# Mutating a minibinder against a DUF2505 domain-containing protein

The target is a DUF2505 domain-containing protein from Gammaproteobacteria.

Target sequence: MKIKVLHQYAQAVETVFGLFHDPAFMKAKYAGIGARNIEVLECAGSEGRYTVKVKREVPADVPSLLKKFLSPWNTLVQSETWEGKAGGPYRCKLSIEIAAVPVSIGGIMELRSEGAGCVNDVQLEIKCGIPLIGGKLADFVGGDAGKATQAEYEFIRAHLAGA

Starting binder: GEDEDLSEEELEEAIMELLLRVFEQMREKYKDSPEAVESLKVIYEILHDHLENGDVSEFKALSHTERRAVLEQSFADLLPFAMAARRARQ

Predicted structure:
Amino acid sequence: MKIKVLHQYAQAVETVFGLFHDPAFMKAKYAGIGARNIEVLECAGSEGRYTVKVKREVPADVPSLLKKFLSPWNTLVQSETWEGKAGGPYRCKLSIEIAAVPVSIGGIMELRSEGAGCVNDVQLEIKCGIPLIGGKLADFVGGDAGKATQAEYEFIRAHLAGA
Amino acid sequence: GEDEDLSEEELEEAIMELLLRVFEQMREKYKDSPEAVESLKVIYEILHDHLENGDVSEFKALSHTERRAVLEQSFADLLPFAMAARRARQ
């Protein structure tokens, strides 16, 4: 399953990139969209290269049969490698590992200037190699990932608007 | 191949019988691990539901030998995750 979205912001690319690499904001954001036990394991970098690694628990709204197999709370570890110089574009490779779930999420982001603001171009791919049911599992995880991606965007926009 | 003369209902019955036989084989293999046996039961329920209600047209087009291999691989691939998920609930 694939997710492709453009997230537009009124603020300059450097403002938004700064939020993406602020550990306090990361914690507030993930808490604000329903995650718990949020740990920023890595958030480092300097001119040109940046890494983020965040562990968190997220709720899942699972069909009753899958509840016997899937937890109502799932541990996610998200790893991001960003490259770019001041003024952008900033390009990211990301992966999300889900504990005890045979689904992988990988993707790319490009945060670039657009007029006086910026846009984050997000592309995710959700894969499951399990025979027979792998597509169903990937589609289910992808539905939750799509909702989380939208909730994340709305949180960031509201934060920027109220600053 | 082997199921060339089967009606759609006969094919579906043969597939469900095959699922049960693979499940019994896996249960016997892991009989000394109650955690594994309970996880195999959950996997059986998920696969049974998918074979009943899911889009399985590609699976039905396989030979009998290929269907068995797919089911065996499904149990094998899902078992570690089902056991890990069970431990996480405790």
């Amino acid at each position: 399953m694939k997710i492709k979205v453009l997230h537009q912001y009124a603020q300059a690319v450097e403002t938004v990139f700064g939020l993406f690499h602020d550990p306090a904001f990361m914690k507030a954001k993930y808490a604000g969209i329903g995650a718990r036990n949020i740990e920023v394991l890595e958030c480092a970098g300097s001119e040109g290269r940046y890494t983020v690694k965040v562990k968190r628990e997220v709720p899942a709204d699972v069909p009753s049969l899958l509840k016997k197999f899937l937890s109502p709370w799932n541990t996610l570890v998200q790893s991001e490698t960003w490259e770019g110089k001041a003024g952008g574009p900033y390009r990211c490779k990301l992966s999300i590992e889900i504990a005890a779930v045979p689904v992988s999420i990988g993707g790319i982001m490009e945060l670039r200037s657009e007029g006086a603001g910026c846009v984050n171009d997000v592309q995710l791919e959700i894969k499951c190699g399990i025979p027979l049911i792998g597509g169903k599992l990937a589609d289910f995880v992808g539905g939750d990932a799509g909702k989380a991606t939208q909730a994340e965007y709305e949180f960031i926009r509201a934060h920027l608007a109220g600053a | 191949g082997e199921d060339e003369d089967l009606s759609e209902e006969e094919l579906e019955e043969a597939i469900m019988e095959l699922l049960l036989r693979v499940f019994e084989q896996m249960r016997e293999k892991y009989k000394d691990s109650p955690e594994a046996v309970e996880s195999l039961k959950v996997i059986y329920e998920i696969l049974h539901d998918h074979l009943e209600n899911g889009d399985v047209s590609e699976f039905k087009a396989l030979s009998h030998t290929e269907r068995r291999a797919v089911l065996e691989q499904s149990f094998a691939d899902l078992l570690p995750f089902a056991m890990a998920a069970r431990r996480a609930r405790q």

All structures here, and every gain, loss or lack of change in binding, are computed rather than measured.

## Step 1: E45P

The binder's E45, in helix 2, forms a salt bridge with the target's K68. Proline is predicted to be tolerated, and the starting design stays. P45 makes no steady target contact, so the salt bridge seems dispensable.

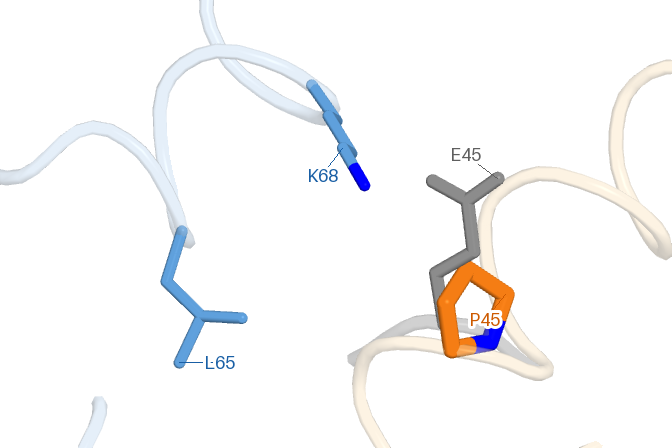
E45P near the target's L65 and K68, with the old side chain gray, the new one orange and target residues blue. Each close-up shows one of several predicted models, with close polar atoms joined by dashes; the description keeps to bonds found in a majority of the models.

## Step 2: H50Y

H50, also in helix 2, rests on the target's L132 and I133 and hydrogen-bonds to the L132 backbone. With tyrosine, computed binding hardly moves, so histidine stays. Y50 preserves those interactions and reaches the target's K136, but contacts lost from helix 4 may offset that.

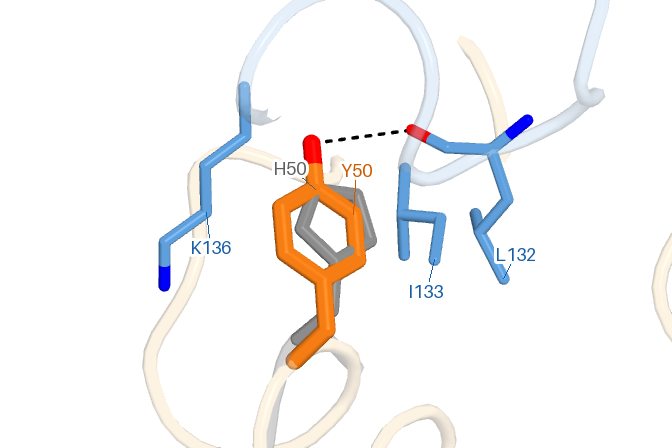
H50Y with the target's L132, I133 and K136.

## Step 3: L47W

The binder's L47, in helix 2, only grazes the target's L132 and I133. Tryptophan is predicted to be very damaging and is dropped. The complex cannot be modelled reliably, leaving no contacts to explain why.

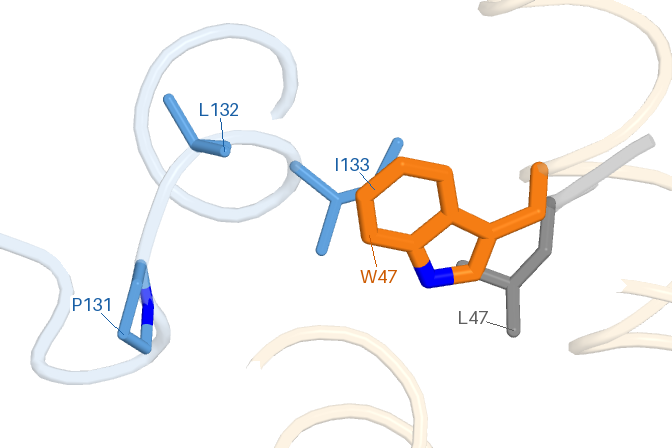
L47W beside the target's P131, L132 and I133.

## Step 4: L47I/S74Y

This step changes L47 along with S74, a helix 4 residue that hydrogen-bonds to the backbone of the target's P131. Computed binding goes down sharply, and neither mutation is kept. Again no trustworthy binding mode emerges, and either change could be responsible.

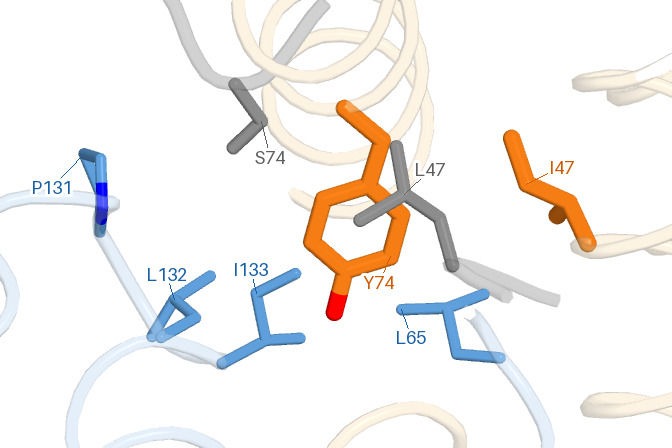
L47I/S74Y with the target's L65, P131, L132 and I133.

## Step 5: S74V

Valine alone replaces the serine that bonds to the target's P131 backbone. The predicted effect is positive, making this the best design so far. V74 gives up the hydrogen bond and lies against the target's I130 and P131. This greasy loop probably suits a compact hydrophobic side chain better than a hydroxyl.

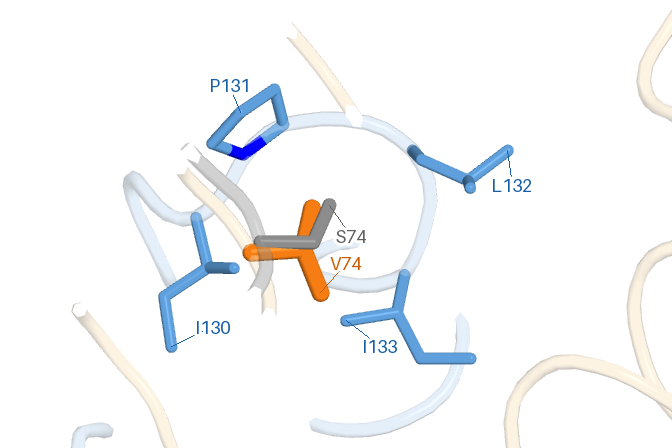
S74V against the target's loop and helix residues I130 to I133.

## Step 6: H50M/F81I/A88Q/R89L

In the best design so far, H50 meets the target's L132, I133 and K136. Along helix 4, F81 covers the target's A100, V101 and P102, A88 brushes its S71, and R89 contacts its S71 and P72 while bonding to the K67 backbone.

The combination is predicted to impair binding severely and is discarded. M50 loses the target's L132, I81 holds only P102, and Q88 and L89 hardly make contact. The backbone hydrogen bonds from positions 50 and 89 are gone too. Thinner packing is a plausible cause, but no single mutation can be blamed.

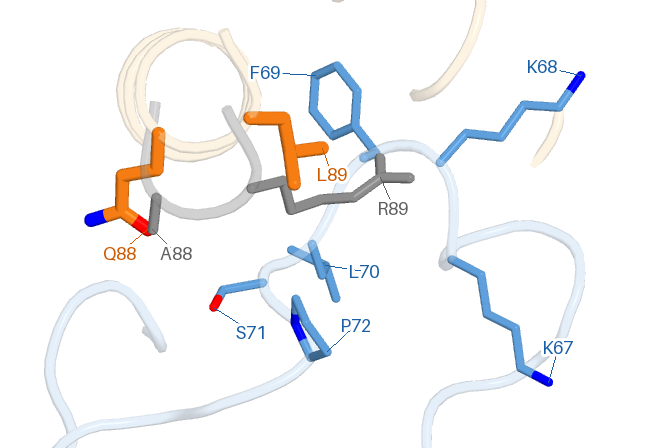
A88Q and R89L along the target's K67 to P72.

## Step 7: H50V/V70I/F81Y/A85Q

H50 and F81 change again, together with two helix 4 residues: V70, which touches the target's P131, and A85, which touches the target's L70. Computed binding stays about level, so the set is not adopted.

Q85 contacts the target's F69, L70 and A100 and hydrogen-bonds to the S71 and A100 backbones. I70 adds the target's L132 and Y81 its F69, whereas V50 loses I133 and the bond to L132. Gains and losses may be cancelling.

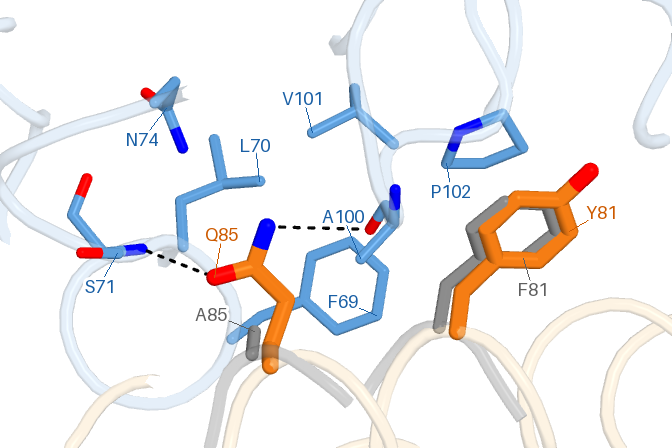
F81Y and A85Q near the target's F69 to S71 and A100 to P102.

## Step 8: V70I/A85Q

Only the binder's V70 and A85 change, on the target's P131 and L70 respectively. This pair is predicted to be advantageous and joins S74V in the best design so far.

I70 stays on the target's P131, while Q85 again reaches the S71 and A100 backbones. Glutamine's long arm and amide are well suited to linking two exposed loops. That is the likelier source of the gain, although the mutations are not tested separately.

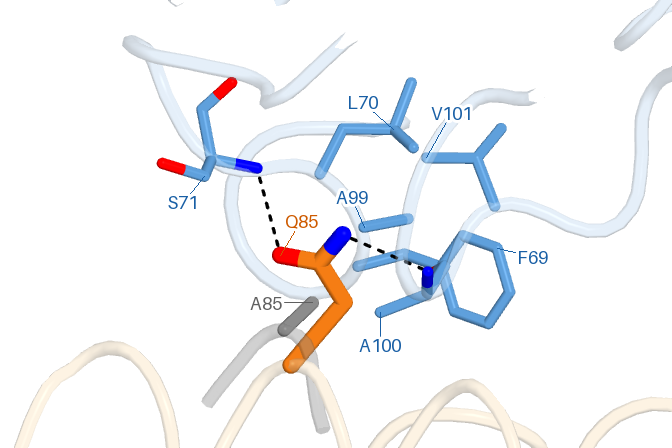
A85Q between the target's F69 to S71 and A99 to V101.

## Step 9: F81Y

The ring of the binder's F81 lies over the target's A100, V101 and P102. Adding a hydroxyl has a neutral predicted effect, so phenylalanine remains. Y81 touches the same residues, suggesting that the ring does the work.

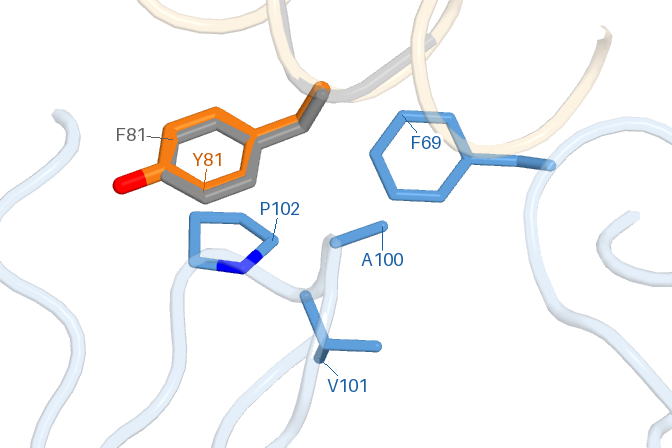
F81Y with the target's F69, A100, V101 and P102.

## Step 10: H50L/V56I/V74S/D77E

Besides H50, this changes V56, a loop residue skimming the target's L132, and V74 and D77 in helix 4. Both of those touch the target's I130, and V74 also meets P131. The set is expected to hurt binding and is left behind.

L50 keeps histidine's packing without its hydrogen bond, I56 makes no lasting contact, and E77 stays on the target's I130. S74 trades its packing for the old backbone bond. Given step 5, that reversal is the natural suspect.

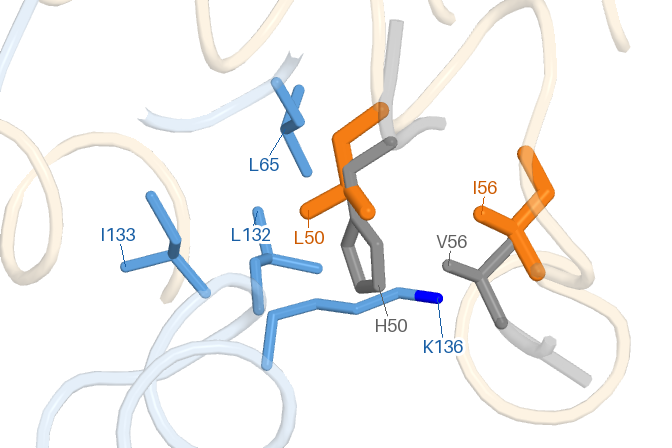
H50L and V56I with the target's L65, L132, I133 and K136.

## Step 11: H50V/I70V/V74A/L78Y

H50 and I70, on the target's P131 to K136 stretch, change together with V74 and L78. The last two share the target's I130, and L78, in helix 4, also meets its F69. Computed binding falls a long way, and nothing is retained.

V50 loses the target's I133, V70 shifts from P131 to L132, and A74 loses I130. Y78 adds P102 and I133, but may be too bulky or polar for this hydrophobic site. The individual effects cannot be separated.

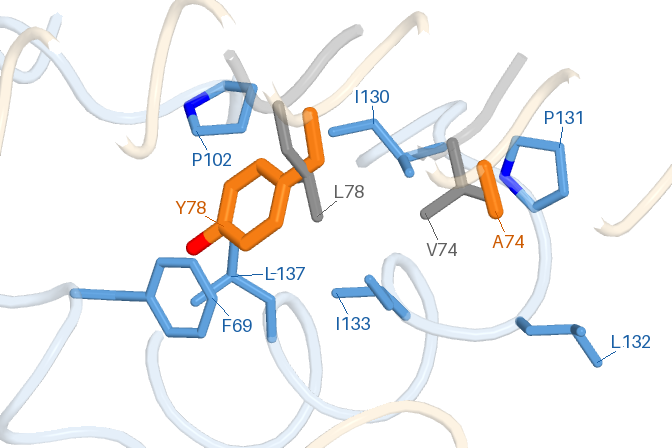
L78Y and V74A near the target's F69, P102 and I130 to I133.

## Step 12: L51Y

The binder's L51, in helix 2, sits against the target's L132. For tyrosine the predicted effect is negative, so leucine stays. Y51 has no stable target contact, perhaps because its rigid ring cannot nestle where leucine does.

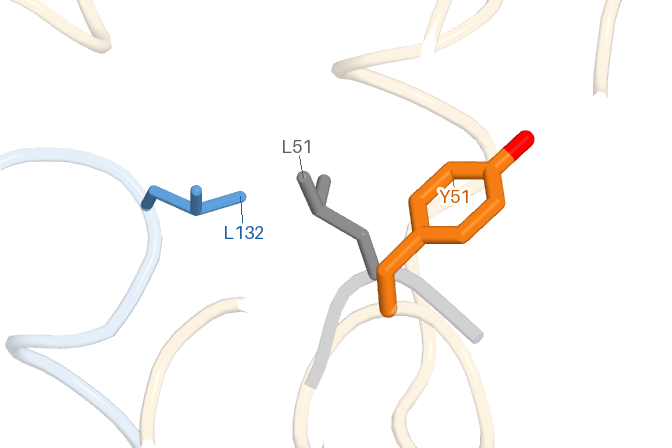
L51Y next to the target's L132.

## Step 13: L71W

The binder's L71, in helix 4, is only just in contact with the target's L132. Tryptophan is expected to hurt binding badly and is rejected. W71 does pack against L132, but the binder's L51 loses that residue and its I70 loses the target's P131. The large ring seems to displace useful neighbors.

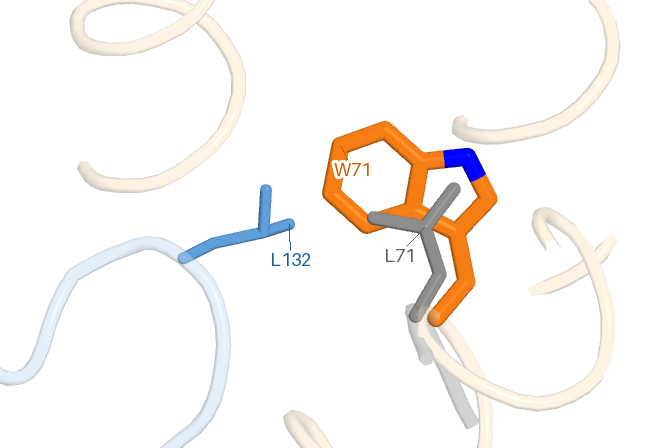
L71W next to the target's L132.

## Step 14: H50L

H50, with its bond to the target's L132 backbone, now becomes leucine on its own. The swap is predicted to be tolerated, and the best design so far is unchanged. L50 still covers the target's L132, I133 and K136, so packing appears sufficient without the hydrogen bond.

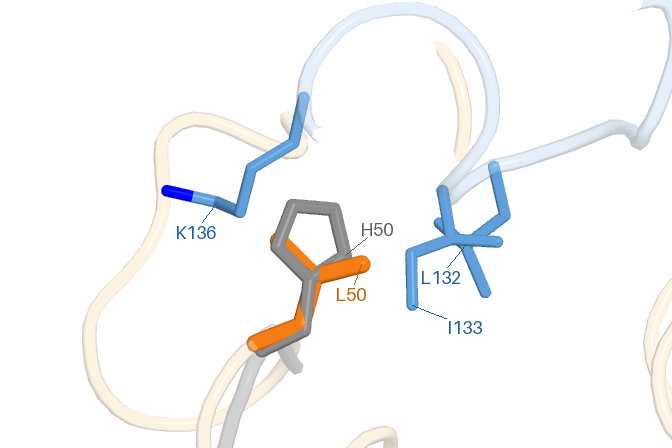
H50L against the target's L132, I133 and K136.

## Step 15: V42I/H50L/F81Y/A88L

The mutations at H50 and F81 are combined with changes to V42, which touches the target's K68 from helix 2, and A88, which has no steady contact. Together they are predicted to improve binding, and all are carried forward.

I42 and Y81 both gain the target's F69, L50 extends to its L65, and L88 just brushes A100. Fuller coverage of the target's L65/F69 helix face may explain the gain. H50L and F81Y were each neutral alone, so the credit could belong to the other mutations or to the combination.

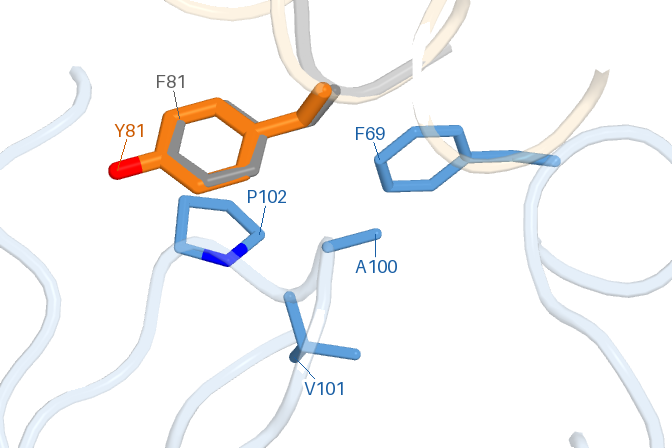
F81Y with the target's F69 and A100 to P102.

## Step 16: Y81E/Q85N

The binder's Y81 spans the target's F69 and A100 to P102, while Q85 links the target's S71 and A100 backbones. Computed binding goes down steeply, and both mutations are dropped.

E81 loses the target's V101 and puts a charge on a nonpolar patch. The shorter N85 bonds to the target's F69 backbone and no longer bridges the loops. Either change could account for the fall.

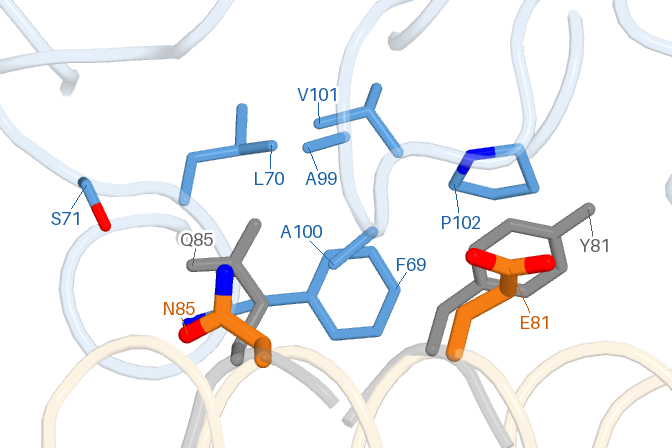
Y81E/Q85N near the target's F69 to S71 and A99 to P102.

## Step 17: V74M

The binder's V74 rests on the target's I130 and P131. Methionine is predicted to be highly damaging, so valine stays. M74 also reaches the target's L132 and I133, but the binder's D77 loses I130, and helix 2 loses packing on L65 and K68. The longer side chain may wedge the surfaces apart.

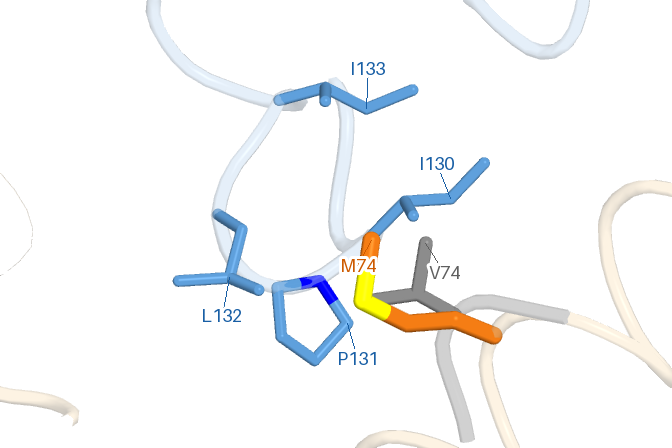
V74M against the target's I130 to I133.

## The final design and what the target wants

The best design overall comes from step 15 and carries V42I/H50L/V70I/S74V/F81Y/A85Q/A88L. Its predicted binding is far better than the starting design's, and its interface is modelled with confidence.

Final binder: GEDEDLSEEELEEAIMELLLRVFEQMREKYKDSPEAVESLKIIYEILHDLLENGDVSEFKALSHTERRAILEQVFADLLPYAMAQRRLRQ

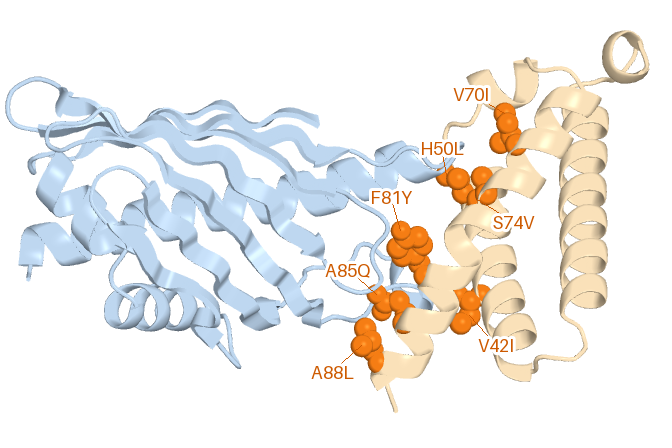
The final complex, with the target pale blue, the binder pale orange and side chains that differ from the start as orange spheres.

The predictions favor a mostly hydrophobic face built from binder helices 2 and 4. Aliphatic side chains at binder positions 42, 46, 50 and 78 cover the target's L65, F69, I130 and I133. The binder's L51, F59, I70 and V74 surround the target's I130 to L132 loop, and position 74 does best with compact, branched valine.

Toward the end of helix 4, they favor an aromatic ring at binder position 81, over the target's A100 to P102, and glutamine at 85 to reach the backbone of two target loops. The binder's E45 salt bridge and H50 hydrogen bond both look optional.

The main thing to avoid is extra bulk around the target's I130 to I133: tryptophan at binder position 47 or 71, tyrosine at 51 and methionine at 74 each lower computed binding. Removing the ring at 81 and shortening Q85 also look risky, though those changes appear only in combinations.